# Redesigning an antibody Fv against ferrous iron transport protein A

The target is ferrous iron transport protein A from a Bacillota bacterium: MAGRSYKTEKVVSLAALSPWEKGIILRLPEDWLLVRRLAACGLLPGVEVVVQRRQPAYIIQAGAARIALDRRTAAGIMVLTGGEQ

The starting Fv, numbered sequentially along each chain, is: VH: EVQLVESGGGLEQPGGSLRLSCAGSGFTFSSYYMTWVRQAPGKGLEWVSSINPSGSSIYYADSVKGRFTISRDNSKNTLYLQMNSLRAEDTAVYYCAKDQGGGGYSSNLLGMDVWGQGTTVTVSS VL: DIVMTQSPLSLPVTPGEPASISCRSSQSLLYVRRVHLLDWYLQKSGQSPQLLIYLNYLRASGVPDRFSGSGSGTDFTLKISRVEAEDVGFYYCMQGYSNLFTFGQGTKLEIK

Predicted structure:
């Protein structure tokens, strides 16, 4: 597909992604109750997410699901980002 | 500038105790896994202990379990290693290191990107 | 416990030539997708270790692109495409996969 770009891969917080950037989840936050809620939404290590919006809440897409996260929760999720966009 | 500075090393007798400190600056200390790694004279690197951001998950190498206690005080940006029941084989340079990943769910390390200069512990009679 | 085995343990090289260091783990380090929890560190004489490569293939900040990591499962390789004098030192692989983290024995890279 024409127009694709490449960015150096790196590990960042989900909160550091711009709209339409994607990442593969590597780590969830340490709060076990929060982890259970994220897992119930399908947010697990290995899942690819796309940030759609950062305000007023983080709206991310994981497969067919759209999930709203507050900033603190998004900051606690580490992702592998970059590569072919 | 991100920095880690160890202190508290010294000479002790077998069975003695030492407390090592590692002061962090230039980053949000409370967001990162912290690790102690040691190196005996002329030998390779040996992982000693790691602690997650909140201090709720702690891991030790078998060689130090029960004798060493890792802790952190996030209000002082400081990591600690309390070493009790010291043995000659604990003689080493002790480094603290910041793990690159933030958050604290997993026991996995994502790469120790900042290291201190090390502090020397010598255990001999 | 995951045992990490490096080879060679001593690696004399001619400046400008490539170098390759192998690291083998006693079990798979695959985490998710293409990510393996395997790092490479360099320790120069009289200095603290520094991170070169993390998660098998990602270069740490400031590391020249002549350094690369590759491999999968249990077999990993650090390559230096053209060795420079500043690359002399001890290289260690490390697994970050389990809660009992381990280093390889180290490989001494030196100019012959």
């Amino acid at each position: 597909m024409a127009g694709r770009s490449y960015k150096t891969e790196k590990v960042v917080s989900l909160a550091a992604l711009s709209p339409w950037e994607k990442g593969i989840i590597l780590r969830l936050p340490e709060d076990w109750l929060l982890v259970r809620r994220l897992a119930a939404c399908g947010l697990l290590p290995g899942v690819e997410v796309v940030v759609q919006r950062r305000q007023p809440a983080y709206i991310i897409q994981a497969g067919a699901a759209r999930i709203a996260l507050d900033r603190r929760t998004a900051a606690g999720i580490m992702v592998l980002t970059g590569g072919e966009q | 500038e991100v920095q880690l500075v160890e202190s508290g090393g010294g000479l002790e007798q077998p069975g003695g105790s030492l407390r090592l400190s590692c002061a962090g600056s230039g980053f949000t200390f409370s967001s990162y896994y912290m690790t102690w790694v040691r190196q005996a004279p002329g030998k390779g690197l040996e992982w000693v202990s790691s602690i997650n951001p909140s201090g709720s998950s702690i891991y030790y190498a078998d060689s130090v379990k029960g004798r060493f206690t890792i802790s952190r005080d996030n209000s002082k940006n400081t990591l600690y290693l309390q070493m009790n029941s010291l043995r000659a084989e604990d003689t080493a340079v002790y480094y603290c290191a910041k793990d690159q990943g933030g958050g604290g769910y997993s026991s996995n390390l994502l790469g120790m990107d900042v290291w201190g200069q090390g502090t020397t512990v010598t255990v001999s009679s | 416990d995951i045992v990490m085995t490096q080879s060679p343990l001593s690696l004399p090289v001619t400046p400008g030539e490539p170098a390759s260091i192998s690291c083998r783990s006693s079990q798979s380090l695959l985490y998710v997708r293409r990510v393996h929890l395997l790092d490479w560190y360099l320790q120069k004489s009289g200095q603290s270790p520094q991170l070169l490569i993390y998660l098998n293939y990602l270069r740490a900040s400031g590391v020249p692109d002549r350094f690369s990591g590759s491999g999968s499962g249990t077999d990993f390789t650090l390559k230096i495409s053209r060795v420079e004098a500043e690359d002399v030192g001890f290289y260690y692989c490390m697994q970050g996969y389990s809660n009992l983290f381990t280093f390889g024995q180290g490989t001494k890279l030196e100019i012959k």

All structures and effects on binding here are computed predictions, not measurements.

## Heavy Y33R

The heavy Y33R variant's affinity is estimated to be higher than that of the starting Fv, making it the incumbent. In CDR-H1, the tyrosine rests against target Arg27, whereas the arginine finds no lasting partner. Heavy Tyr105 also loses its contact with target Val35, so the contacts do not explain the gain.

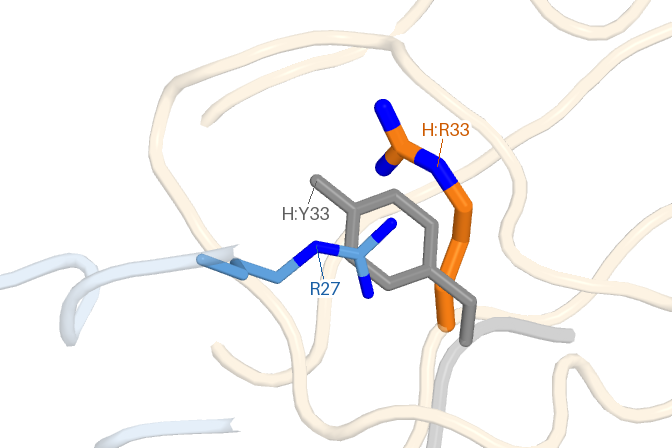
Heavy Y33R beside target Arg27, with the old side chain gray, the new one orange and the target blue. Only one of the repeated predictions is pictured each time, with dashes for its possible hydrogen bonds; a bond that most other predictions lack is treated as absent in the text.

## Light L55E

With light L55E, predicted binding is sharply down against the incumbent. This CDR-L2 leucine grazes target Val11 and Leu26, and the glutamate just reaches Val11. A carboxylate beside these hydrophobic side chains probably gives up water without gaining a compensating partner.

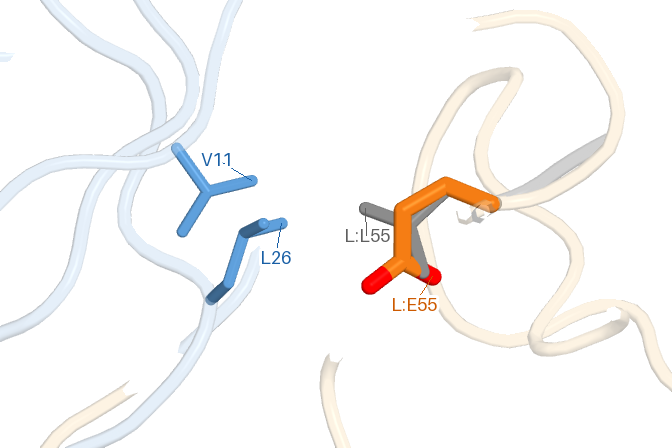
Light L55E with target Val11 and Leu26.

## Heavy S54F, G102T, Y105Q and N108D

After heavy S54F, G102T, Y105Q and N108D, the modelled interface is plausibly as stable as before, and the incumbent stays. In CDR-H2, Phe54 lies against target Glu30, with a backbone hydrogen bond replacing the serine's bond. In CDR-H3, Thr102 keeps the backbone bond to target Arg27, while Asp108 adds both a backbone bond and a salt bridge to it. Heavy Gln105 retains contact with target Trp32 and adds Glu30 and Val35. The extra contacts bring no net gain, though individual effects may cancel.

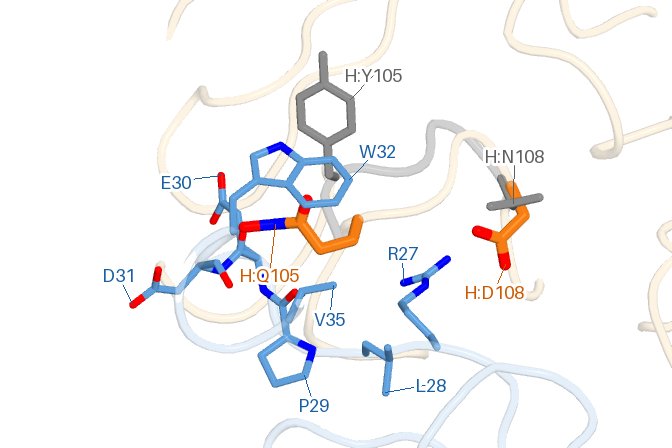
Heavy Y105Q and N108D with target Arg27 through Trp32 and Val35.

## Heavy L110E

The heavy L110E variant's estimated affinity is close to the incumbent's, and the swap is not kept. The CDR-H3 leucine only brushes target Val11 and Arg27, while the glutamate settles against Val11. It forms no salt bridge with target Arg27, which may be why the charge buys nothing.

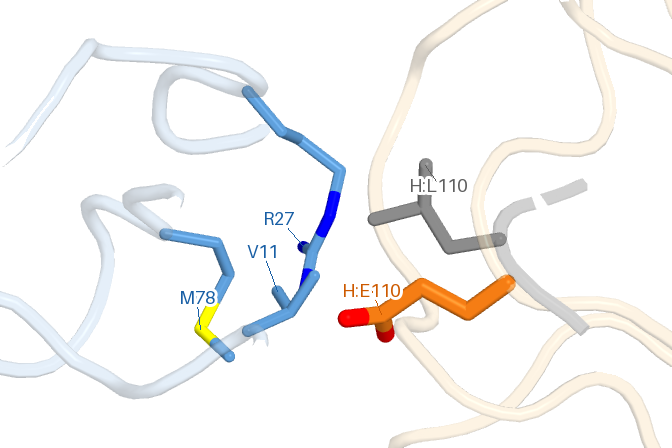
Heavy L110E with target Val11, Arg27 and Met78.

## Light R34V

Light R34V takes predicted binding far below the incumbent's. The CDR-L1 arginine forms a salt bridge with target Glu9, but the short, neutral valine has no persistent contact. Losing that charge pair is the likely cost, and a new contact between light Tyr31 and target Pro45 does not make up for it.

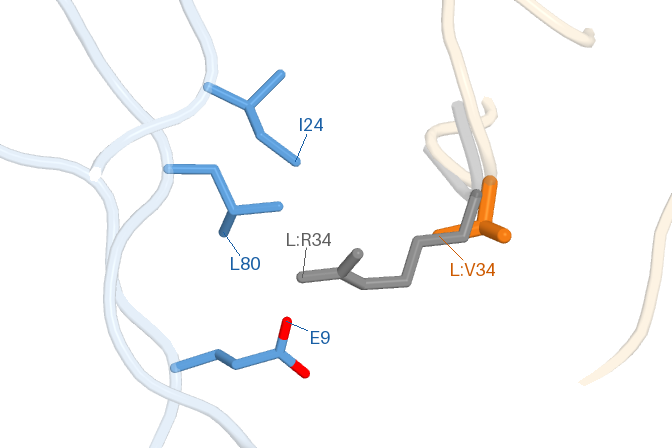
Light R34V with target Glu9, Ile24 and Leu80.

## Heavy N108Q

The interface after heavy N108Q is predicted to be about as stable as before, so the incumbent stands. Unlike the asparagine, this CDR-H3 glutamine engages target Arg27, through a backbone hydrogen bond. Heavy Tyr105 gains backbone bonds to target Leu28 and Pro29, but heavy Arg33 approaches target Arg27, and their repulsion may offset the additions.

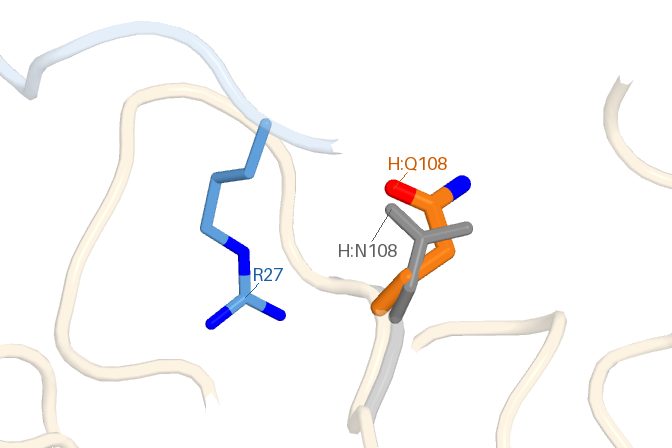
Heavy N108Q with target Arg27.

## Light R33G

The light R33G design is estimated to have lower affinity than the incumbent. The CDR-L1 arginine lies against target Ile24 and hydrogen-bonds to the backbone of target Gly46. Glycine does neither, and its flexibility may also loosen the loop that carries light Arg34.

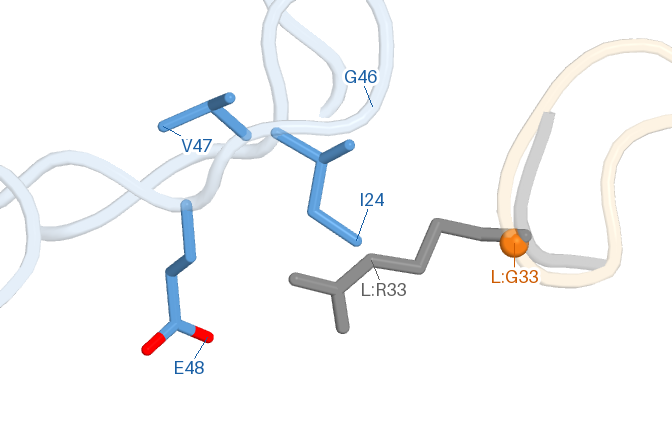
Light R33G with target Ile24, Gly46, Val47 and Glu48.

## Light R34L

With light R34L, computed binding falls steeply relative to the incumbent. Leucine cannot reproduce the arginine's salt bridge to target Glu9. Its placement is too uncertain to describe new contacts, but the result agrees with the valine swap in suggesting that a hydrophobic side chain cannot stand in for this charge.

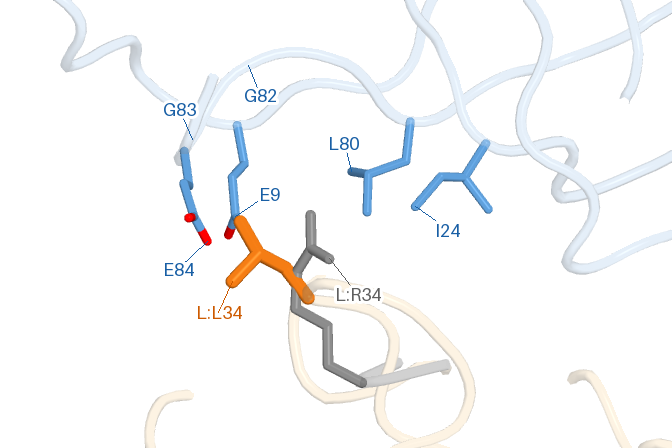
Light R34L with nearby target residues, including Glu9, Ile24 and Leu80.

## Light Y57D

After light Y57D, the modelled interface is plausibly less stable than the incumbent's. The CDR-L2 tyrosine both leans on target Glu9 and hydrogen-bonds to it. Aspartate instead sets one negative charge beside another, and the salt bridge from light Arg34 disappears too. The swap thus seems to disrupt two holds on the same glutamate.

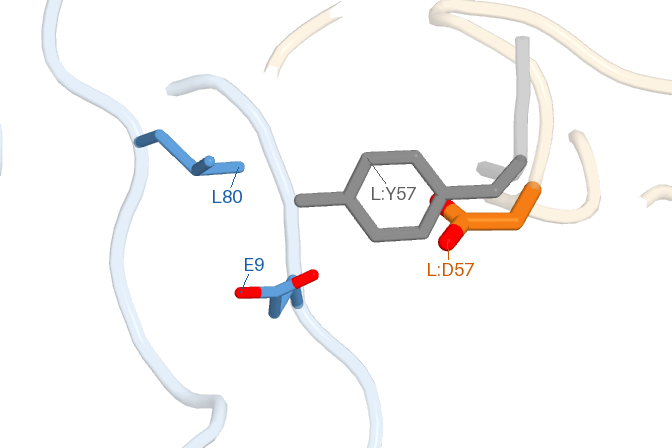
Light Y57D with target Glu9 and Leu80.

## Heavy G102K and L109I

The design combining heavy G102K and L109I has a higher estimated affinity than the incumbent and replaces it. In CDR-H3, Lys102 preserves the backbone bond to target Arg27 and reaches target Met78, whose nonpolar side chain suits lysine's aliphatic stem. Heavy Ile109, like the leucine, only skims target Arg27. Heavy Tyr105 gains contacts with target Pro29 and Val35, although heavy Arg33 nears target Arg27. The lysine's packing is an attractive explanation, but neither swap is tested alone.

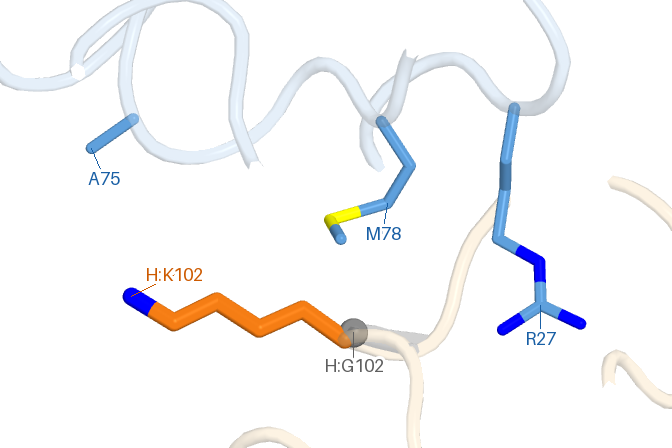
Heavy G102K with target Arg27, Ala75 and Met78.

## Light R33P

Light R33P leaves predicted binding flat against the new incumbent and is not adopted. Like glycine, proline gives up the contacts with target Ile24 and Gly46, and light Leu58 also comes away from target Leu80. The arginine's contacts therefore look dispensable. Proline may restrain the loop where glycine cannot, though the two swaps are made on different incumbents.

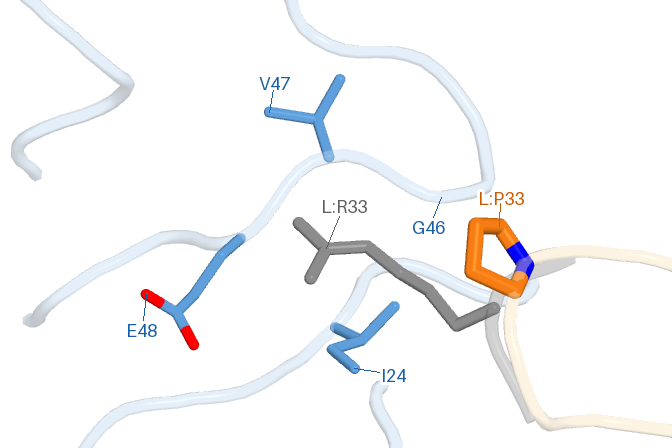
Light R33P with target Ile24, Gly46, Val47 and Glu48.

## Light V35I and Y54F

With light V35I and Y54F, the interface is expected to be about as stable as before, and neither is kept. In CDR-L1, Ile35 turns the valine's glancing contact with target Leu80 into real packing, while light Leu58 loses its own contact there. Light Phe54, in the framework, meets target Val11 as the tyrosine does, suggesting that the hydroxyl matters little.

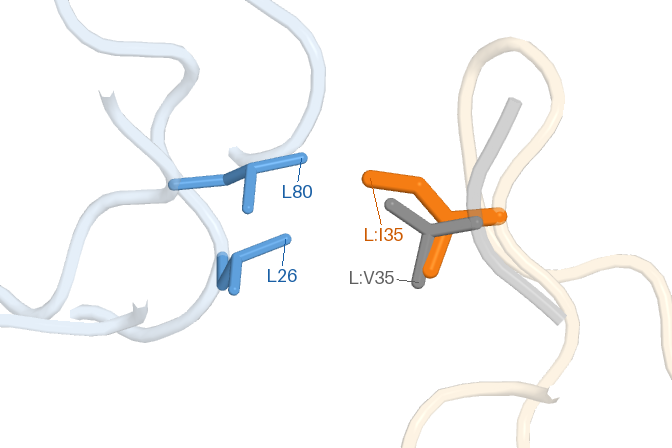
Light V35I with target Leu26 and Leu80.

## Heavy D99L and L110F, light Y54V and Y57D

The design with heavy D99L and L110F plus light Y54V and Y57D has an estimated affinity far below the incumbent's. Heavy Phe110 extends the leucine's contact with target Arg27 to Val11, Leu26 and Met78. However, heavy Leu99 forfeits a salt bridge to target Arg27, light Val54 no longer holds target Val11, and light Asp57 again trades a hydrogen bond for a like charge near target Glu9. Backbone bonds from heavy Ser54 and Gly101 also vanish. The losses presumably outweigh the packing, but only light Y57D has been tested separately.

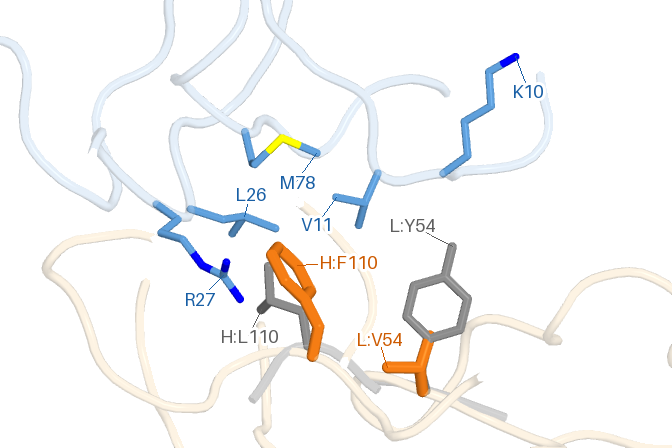
Heavy L110F and light Y54V with target Lys10, Val11, Leu26, Arg27 and Met78.

## Heavy S56A

With heavy S56A, computed binding is level with the incumbent, which stays. The CDR-H2 serine has only marginal contact with target Glu30, and alanine has none that lasts, so there is apparently little to lose.

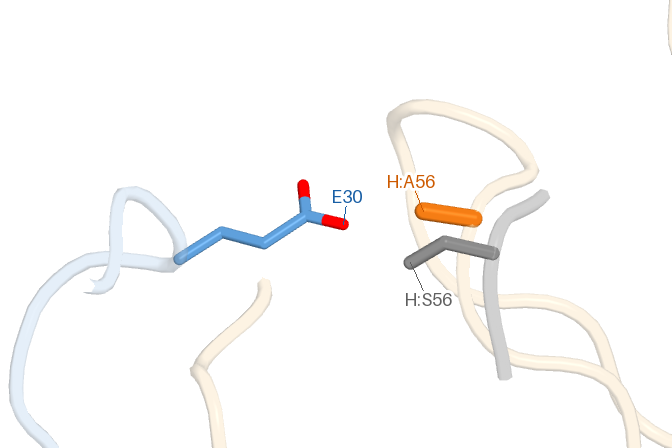
Heavy S56A with target Glu30.

## Heavy P53G, Q100L and G103S, light N56S

After heavy P53G, Q100L and G103S with light N56S, the modelled interface is plausibly more stable, and this design becomes the incumbent. Heavy Gly53 exchanges the proline's packing against target Glu30 for a backbone hydrogen bond. Heavy Ser103 nestles against and hydrogen-bonds to that same glutamate, which the glycine only grazes. Heavy Leu100 finds a hydrophobic partner in target Val11, where the glutamine has no stable contact, while light position 56 stays unengaged. Heavy Arg33 also no longer crowds target Arg27. Any of these changes could help, and their shares cannot be separated.

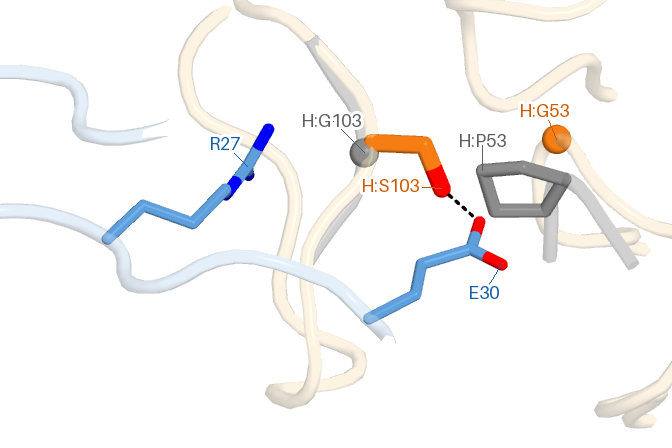
Heavy G103S and P53G with target Arg27 and Glu30.

## The resulting Fv and what the target favors

The best design overall carries heavy Y33R, P53G, Q100L, G102K, G103S and L109I, together with light N56S: VH: EVQLVESGGGLEQPGGSLRLSCAGSGFTFSSYRMTWVRQAPGKGLEWVSSINGSGSSIYYADSVKGRFTISRDNSKNTLYLQMNSLRAEDTAVYYCAKDLGKSGYSSNILGMDVWGQGTTVTVSS VL: DIVMTQSPLSLPVTPGEPASISCRSSQSLLYVRRVHLLDWYLQKSGQSPQLLIYLSYLRASGVPDRFSGSGSGTDFTLKISRVEAEDVGFYYCMQGYSNLFTFGQGTKLEIK

It is predicted to bind far better than the starting Fv, and its interface is modelled with confidence.

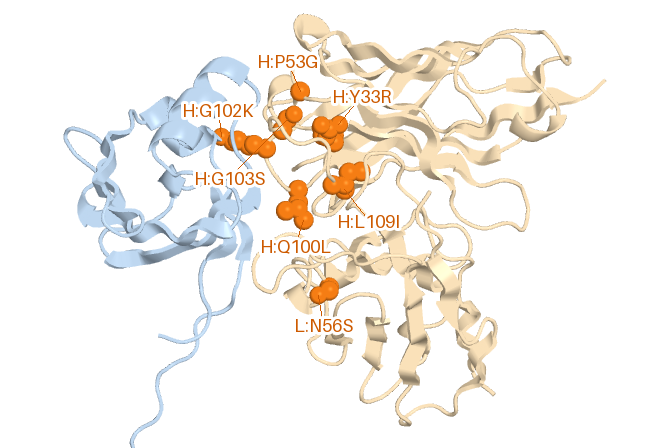
The whole final complex, with the target pale blue, the binder pale orange and side chains that differ from the start as orange spheres.

The predictions favor a binder that satisfies three charged target residues. Glu9 has the clearest preferences: a positive arginine at light 34 and a hydrogen-bonding tyrosine at light 57. Target Arg27 is met by acidic heavy Asp99 and by the backbone at heavy 101, 102 and 108. Target Glu30 takes hydrogen bonds from small residues, heavy Gly53, Ser54 and Ser103. Support for these last two sites comes mainly from contacts and combined swaps.

Around them, the models favor nonpolar packing: heavy Leu100 and an aromatic ring at light 54 against target Val11, light Tyr31 against target Leu26, a long side chain at heavy 102 against target Met78, and heavy Tyr105 against target Trp32 and Val35. They disfavor valine or leucine at light 34, acids at light 55 or 57, and glycine at light 33. Extra contacts alone often leave predicted binding unchanged, so they are best sought with the existing charge pairs intact.